The target is protein TonB from Methylobacterium, or possibly a single domain of it. Its site comprises a helix with nonpolar and basic side chains, an exposed β-strand, and a short acidic helix with its adjoining loop. The binder is a nanobody of 116 residues, numbered sequentially along the chain rather than by an antibody convention. All structures and effects on binding described here are computed estimates, and none has been tested experimentally.

Target sequence: MSSRLLTHGTVLLGLLLVPWPAQARTGVTPAVRNWLSALVTRIDAVDRTDRRGETRGAAGTVVVRVAIAPDGSVRQAEIESSSGSPGLDRRALRAVRGASPFKPPPAELLAETGVADLSVPVQFGP

Starting nanobody sequence: QVQLQESGGGLVQAGGSLRLSCVASGRDFSDDTMVWFRQAPGKERKFVAAIVGTRTFFAESVKGRFTISRDNAKNTVHLQMNSLKPEDTAVYYCHSEDPSGLHHYWGKGTQVTVSS

Here is the predicted structure of the unmutated complex.
Amino acid sequence: MSSRLLTHGTVLLGLLLVPWPAQARTGVTPAVRNWLSALVTRIDAVDRTDRRGETRGAAGTVVVRVAIAPDGSVRQAEIESSSGSPGLDRRALRAVRGASPFKPPPAELLAETGVADLSVPVQFGP
Amino acid sequence: QVQLQESGGGLVQAGGSLRLSCVASGRDFSDDTMVWFRQAPGKERKFVAAIVGTRTFFAESVKGRFTISRDNAKNTVHLQMNSLKPEDTAVYYCHSEDPSGLHHYWGKGTQVTVSS
Repeated sequence: MSSRLLTHGTVLLGLLLVPWPAQARTGVTPAVRNWLSALVTRIDAVDRTDRRGETRGAAGTVVVRVAIAPDGSVRQAEIESSSGSPGLDRRALRAVRGASPFKPPPAELLAETGVADLSVPVQFGP
Repeated sequence: QVQLQESGGGLVQAGGSLRLSCVASGRDFSDDTMVWFRQAPGKERKFVAAIVGTRTFFAESVKGRFTISRDNAKNTVHLQMNSLKPEDTAVYYCHSEDPSGLHHYWGKGTQVTVSS
């Protein structure tokens, strides 16, 4: 069978849509895990190459609210939960904004507004 | 042989709380990525929350109201849902993906209905 979606799932006609579980068992891999891992990896990579010494030795977690468009561009980033350090908070925003664009978010992450609207933990230290 | 089973859904009034459980069997799921999705009537399935490694992620629409936790001794993931709203009404699905990304599993879903 040539189509990954046909074993339990989507037919060419689209008339008999099966629930996600049936489609997923036939080789359709949900992309959410991979995308979230890539998002964290890219933010970390940008942070490691962008600044050194300004918040040296600082540790903490900043929760950033991030709106990511379907093309992967960051439309909005703001502090949702501060680390308690304004320096780490600014560093987190720079890393998130500097990581734009991300890979296109999978459809399951898109809110009704058409963007992936997420709370993302950005961790620093030691 | 591998199975995921959701439980804890039901009817609750707005402002109420529910605790969903996803029990995994057939192997150890301690290193899997665990994700909750939900699907409202007539809508596409949407992301709710995930545990990826040691990090938890949330859709902004549920942040601060929902928490996700993992009990590896019981091979179980929980979704604690507080301050429920009518727009949280959906079938909630648990999903797992092993560290290789080659194997993924779905539960059959549990209905959550929030009345105004």

In the starting model, CDR2 lies against the target's Leu36, Val40 and Pro121, CDR3 approaches Pro30 and Arg33, and framework residues meet the strand and the acidic helix. Each mutant is made from the running best and compared with it. Substitutions always refer to the nanobody.

The first mutant carries V52L in CDR2, where valine packs against Leu36 of the target helix. It ranks higher than the starting design and becomes the running best. Leu52 rests on the target's Ser37 instead, which suggests that a longer aliphatic side chain fits this face of the helix more comfortably.

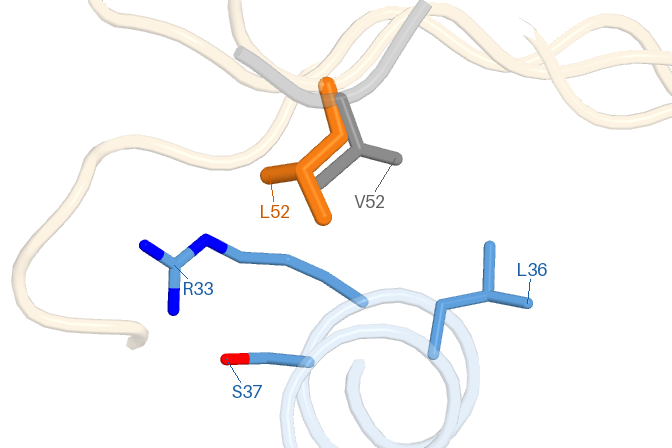
V52L near Arg33, Leu36 and Ser37, with the old side chain in gray, the new one in orange and target residues in blue. Each close-up shows one of several predicted models, with close polar atoms joined by dashes; a bond that most other predictions lack is treated as absent in the text.

R55E and F57I are introduced together in CDR2. Arg55 lies across the target's Val40, Pro121 and Gln123 and hydrogen-bonds to Gln123, while Phe57 contacts Leu36, Val40, Val120 and Pro121. The predicted effect is strongly negative, and the pair is discarded. No reliable binding mode emerges. Reversing a charge and removing an aromatic ring could each be harmful, and this mutant cannot separate the two.

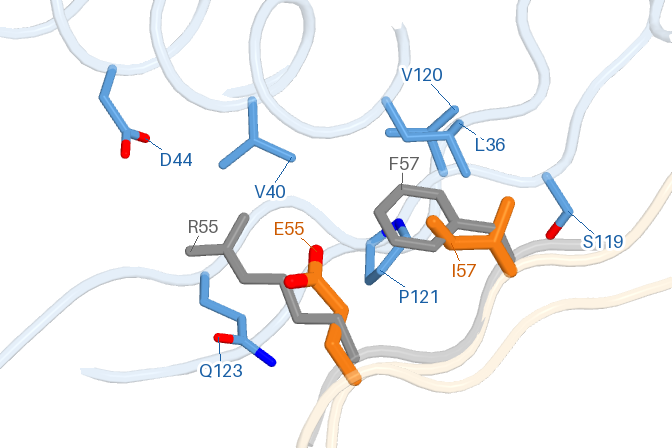
R55E and F57I overlaid on the earlier pose, near the target's Leu36, Val40, Asp44, Pro121 and Gln123.

Another mutant combines R55L with T56L, replacing the same arginine and a threonine that only grazes the target's Ser119 and Pro121. It ranks far lower, leaving the running best unchanged. The complex cannot be modeled with confidence. Leucine lacks the reach of arginine and cannot hydrogen-bond to Gln123, although the change at position 56 may also contribute.

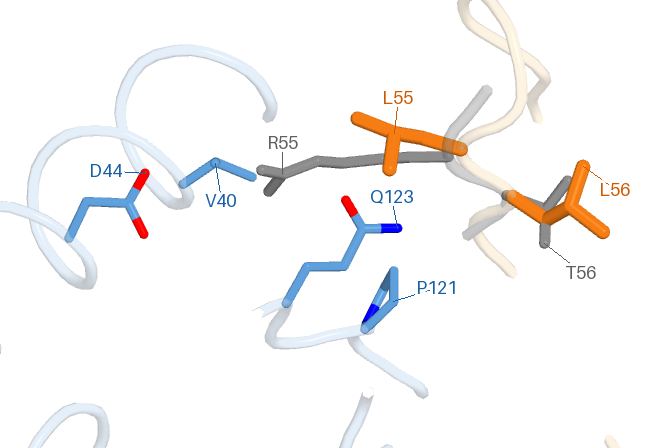
R55L and T56L overlaid on the earlier pose, with the target's Val40, Asp44, Pro121 and Gln123.

F58Y alters a CDR2 residue whose backbone forms a hydrogen bond with the backbone of the target's Ser119. The substitution is expected to enhance affinity and is carried forward. Tyr58 keeps the same bond, and its hydroxyl finds no evident partner on the target, so the contacts do not explain the gain.

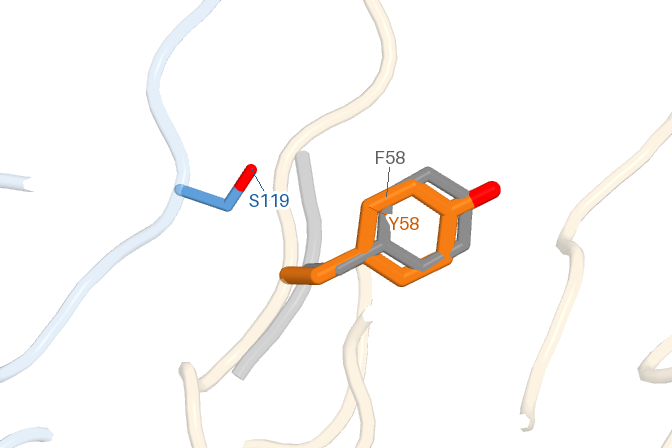
F58Y beside Ser119 of the target.

In CDR3, E97W replaces a glutamate that packs against the target's Arg33 and forms a salt bridge with it. This mutant is far inferior by the score and is not retained. Its placement on the target is uncertain. Tryptophan can stack on arginine in principle, but here it removes a complementary charge and adds bulk that the site probably cannot accommodate.

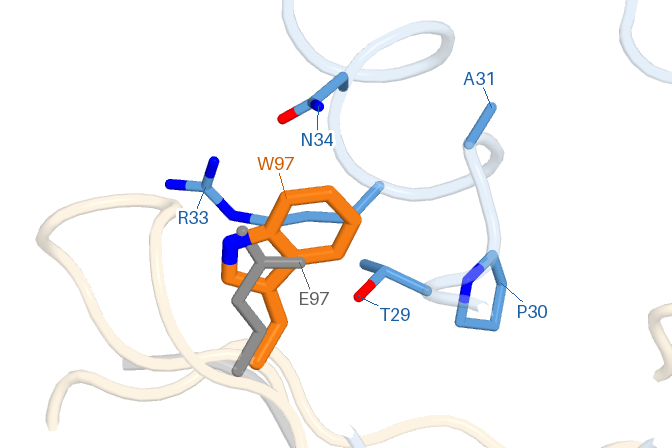
E97W overlaid on the earlier pose, near the target's Thr29, Pro30, Arg33 and Asn34.

P99D and Y105G also lie in CDR3. The backbone of Pro99 accepts a hydrogen bond from the target's Arg33, whereas Tyr105 has no persistent contact with the target. The double mutant ranks better and becomes the running best. Asp99 forms a salt bridge with Arg33, and Gly105 remains out of steady contact. The pose also shifts, and the nanobody's Phe47 loses its contact with Leu36. The new charge pair is a plausible source of the gain, but so is an altered loop conformation, and neither substitution can be credited on this evidence.

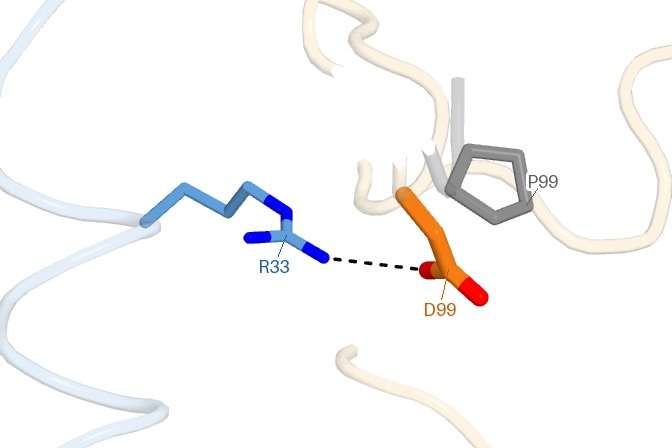
P99D beside Arg33 of the target.

L52Y puts an aromatic ring in place of the leucine that rests on the target's Ser37. It is expected to reduce affinity greatly, and leucine is kept. The model settles on no dependable pose, perhaps because tyrosine is too large and rigid for the space against the helix.

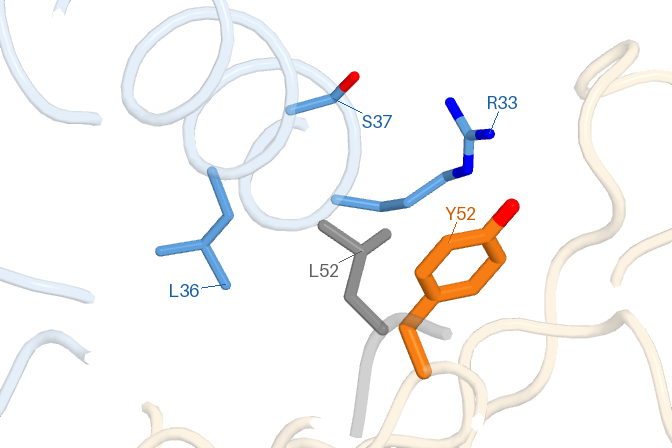
L52Y overlaid on the earlier pose, with the target's Arg33, Leu36 and Ser37.

L52M exchanges that leucine, with its contact to Ser37, for an unbranched side chain. The mutant ranks about the same, so the running best stands. Met52 touches both Leu36 and Ser37 of the target. A nonpolar residue of similar size appears to be tolerated, although the wider contact brings no predicted advantage.

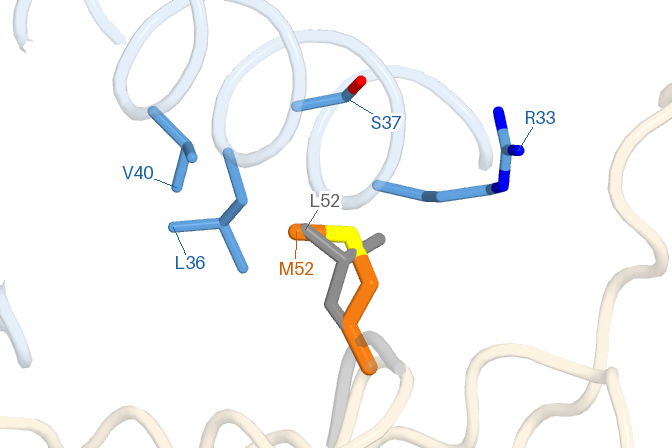
L52M near the target's Arg33, Leu36, Ser37 and Val40.

F57Y is paired with D99S. Phe57 sits among the target's Leu36, Val40, Val120 and Pro121, and Asp99 supplies a salt bridge to Arg33. The pair ranks much worse and is set aside. No credible complex is obtained. One substitution brings a hydroxyl to a nonpolar patch and the other removes a charge, so either could be responsible.

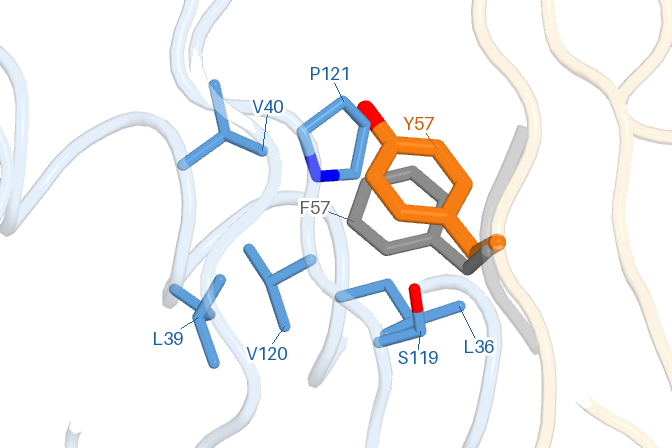
F57Y overlaid on the earlier pose, among the target's Leu36, Leu39, Val40, Val120 and Pro121.

With L52D, the leucine packed against the target's Ser37 gives way to a short, charged residue. The predicted effect is sharply negative, and the substitution is rejected. Asp52 makes no lasting contact with the target, although the nanobody's Phe47 regains its contact with Leu36. The likely costs are the lost packing and a carboxylate partly shielded from water without a partner.

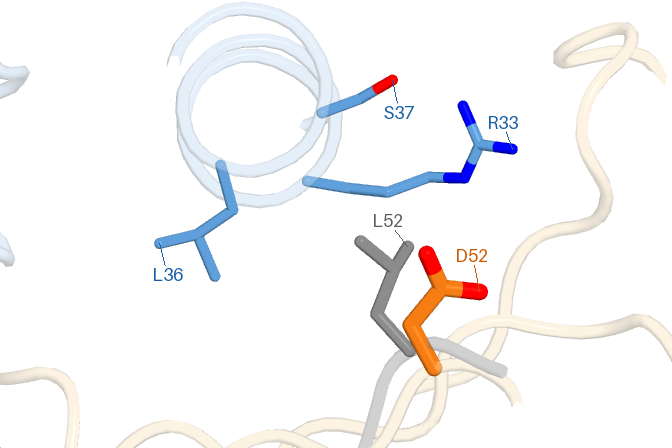
L52D near Arg33, Leu36 and Ser37 of the target.

F57Y is next examined alone, adding a hydroxyl to the ring that contacts the target's Leu36, Val40, Val120 and Pro121. The mutant ranks far lower, and Phe57 stays. Again the pose is unreliable. This substitution is thus sufficient to account for the earlier result with D99S, whose own effect remains unknown. The pocket between helix and strand probably offers neither room nor a hydrogen-bonding partner for the hydroxyl.

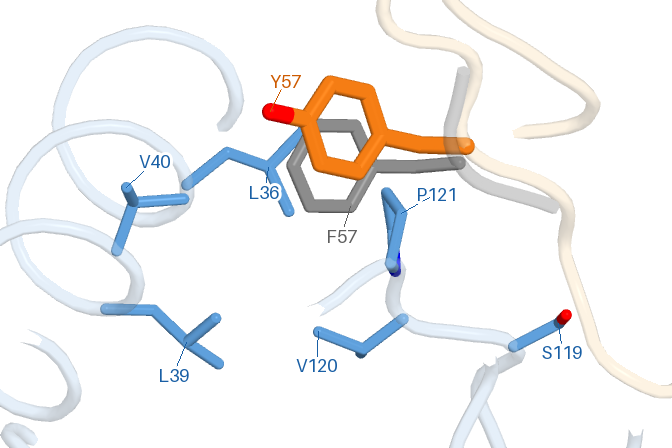
The single substitution F57Y overlaid on the earlier pose, with the target's Leu36, Leu39, Val40, Val120 and Pro121.

F57I and E97F together change the ring in that pocket and the glutamate that packs against the target's Arg33. By the score, the combination is greatly inferior, and it is dropped. The nanobody cannot be placed confidently. Isoleucine may fill the pocket poorly, while phenylalanine at position 97 repeats the exchange of an acid for an aromatic seen with E97W. Their separate effects are unresolved.

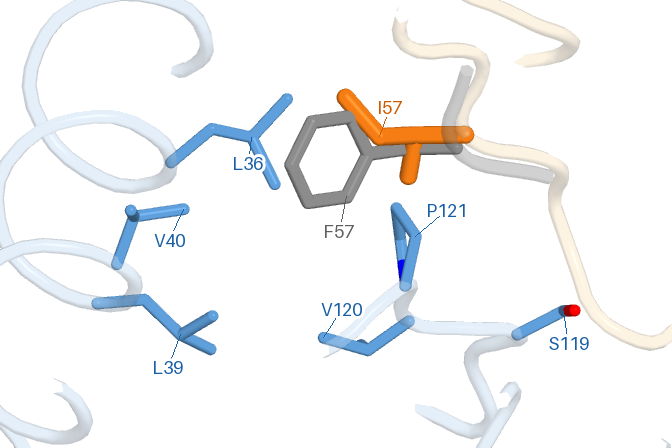
F57I overlaid on the earlier pose, near the target's Leu36, Val40, Val120 and Pro121.

A further mutant joins L52I to F57H, altering the leucine on the target's Ser37 and the phenylalanine between helix and strand. A large reduction in affinity is expected, so neither is adopted. No well-defined binding mode is found. Histidine is smaller and more polar than phenylalanine, which makes it a likely liability, but the β-branching of isoleucine may also matter.

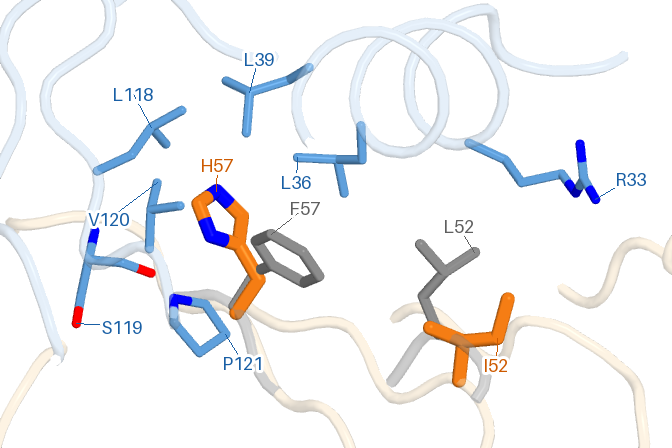
L52I and F57H overlaid on the earlier pose, with the target's Arg33, Leu36, Leu118, Val120 and Pro121.

D99P restores proline in place of the aspartate that pairs with the target's Arg33, while Gly105 is retained. The predicted effect is essentially neutral, and the running best keeps Asp99. Pro99 recovers its backbone hydrogen bond to Arg33. The salt bridge therefore seems dispensable, which points to Y105G as the more likely source of the earlier gain. Because position 105 has no steady target contact, any such effect is presumably indirect.

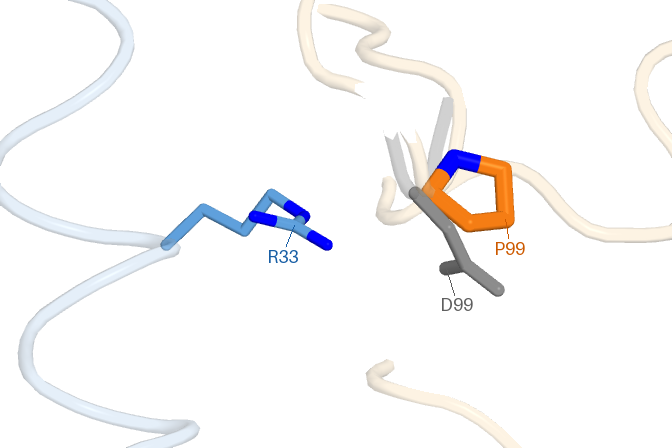
D99P beside Arg33 of the target.

R55T shortens the side chain that lies across the target's Val40, Pro121 and Gln123. The mutant ranks far worse and is not carried forward. Thr55 only brushes Pro121 and Gln123, the pose shifts, and the nanobody loses the contacts of Phe57 with Val120 and of Lys63 with Glu80. The long arginine side chain appears to cover this edge of the site and help hold its neighbors in position.

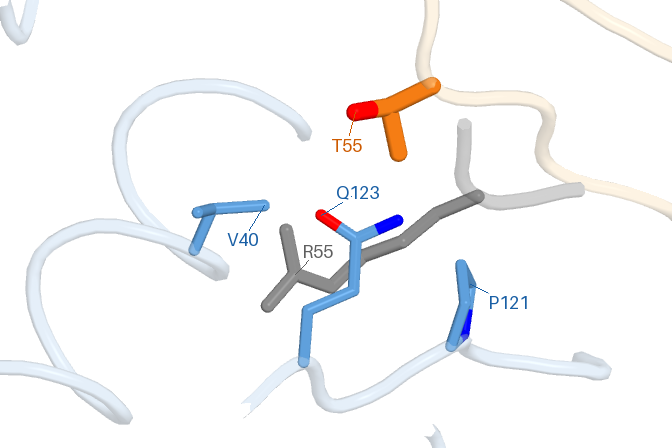
R55T near the target's Val40, Pro121 and Gln123.

The best design overall carries V52L, F58Y, P99D and Y105G. It ranks far higher than the starting nanobody, and its interface is predicted with confidence.

Final nanobody sequence: QVQLQESGGGLVQAGGSLRLSCVASGRDFSDDTMVWFRQAPGKERKFVAAILGTRTFYAESVKGRFTISRDNAKNTVHLQMNSLKPEDTAVYYCHSEDDSGLHHGWGKGTQVTVSS

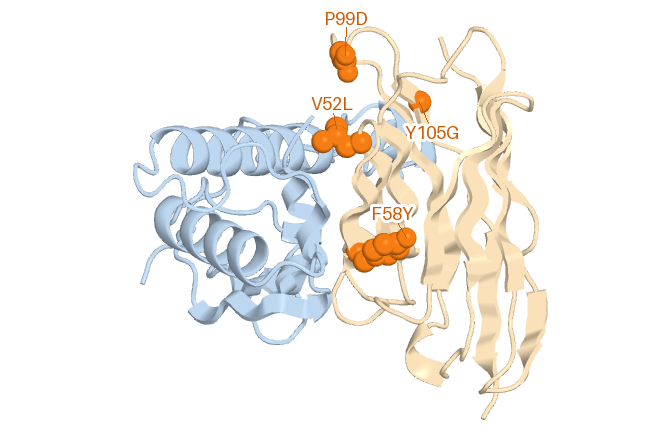
The final complex, with the target in pale blue, the nanobody in pale orange and side chains that differ from the start as orange spheres.

For this target, the predictions favor phenylalanine at binder position 57, in the nonpolar pocket formed by Leu36, Val40, Val120 and Pro121, with the long side chain of Arg55 beside it. Position 52 suits a medium-sized nonpolar residue, leucine or methionine, against the helix. Near the target's Arg33, glutamate is preferred to tryptophan at position 97, whereas position 99 accepts aspartate or proline. Tyr58, whose backbone pairs with the target strand, and probably Gly105 are favored for reasons the contacts do not reveal.

The modeled interface also draws on residues that were never varied. The nanobody's Phe37, Phe47, His95 and Trp106 cover the target surface around Pro30, Val32, Leu109 and Leu118, while its Lys43, Arg45 and Glu60 pair with Glu112, Glu108 and Arg65, respectively. The predictions argue against shortening residue 55, adding polarity to the ring at 57, placing a large aromatic or an acid at 52, and putting a bulky aromatic at 97.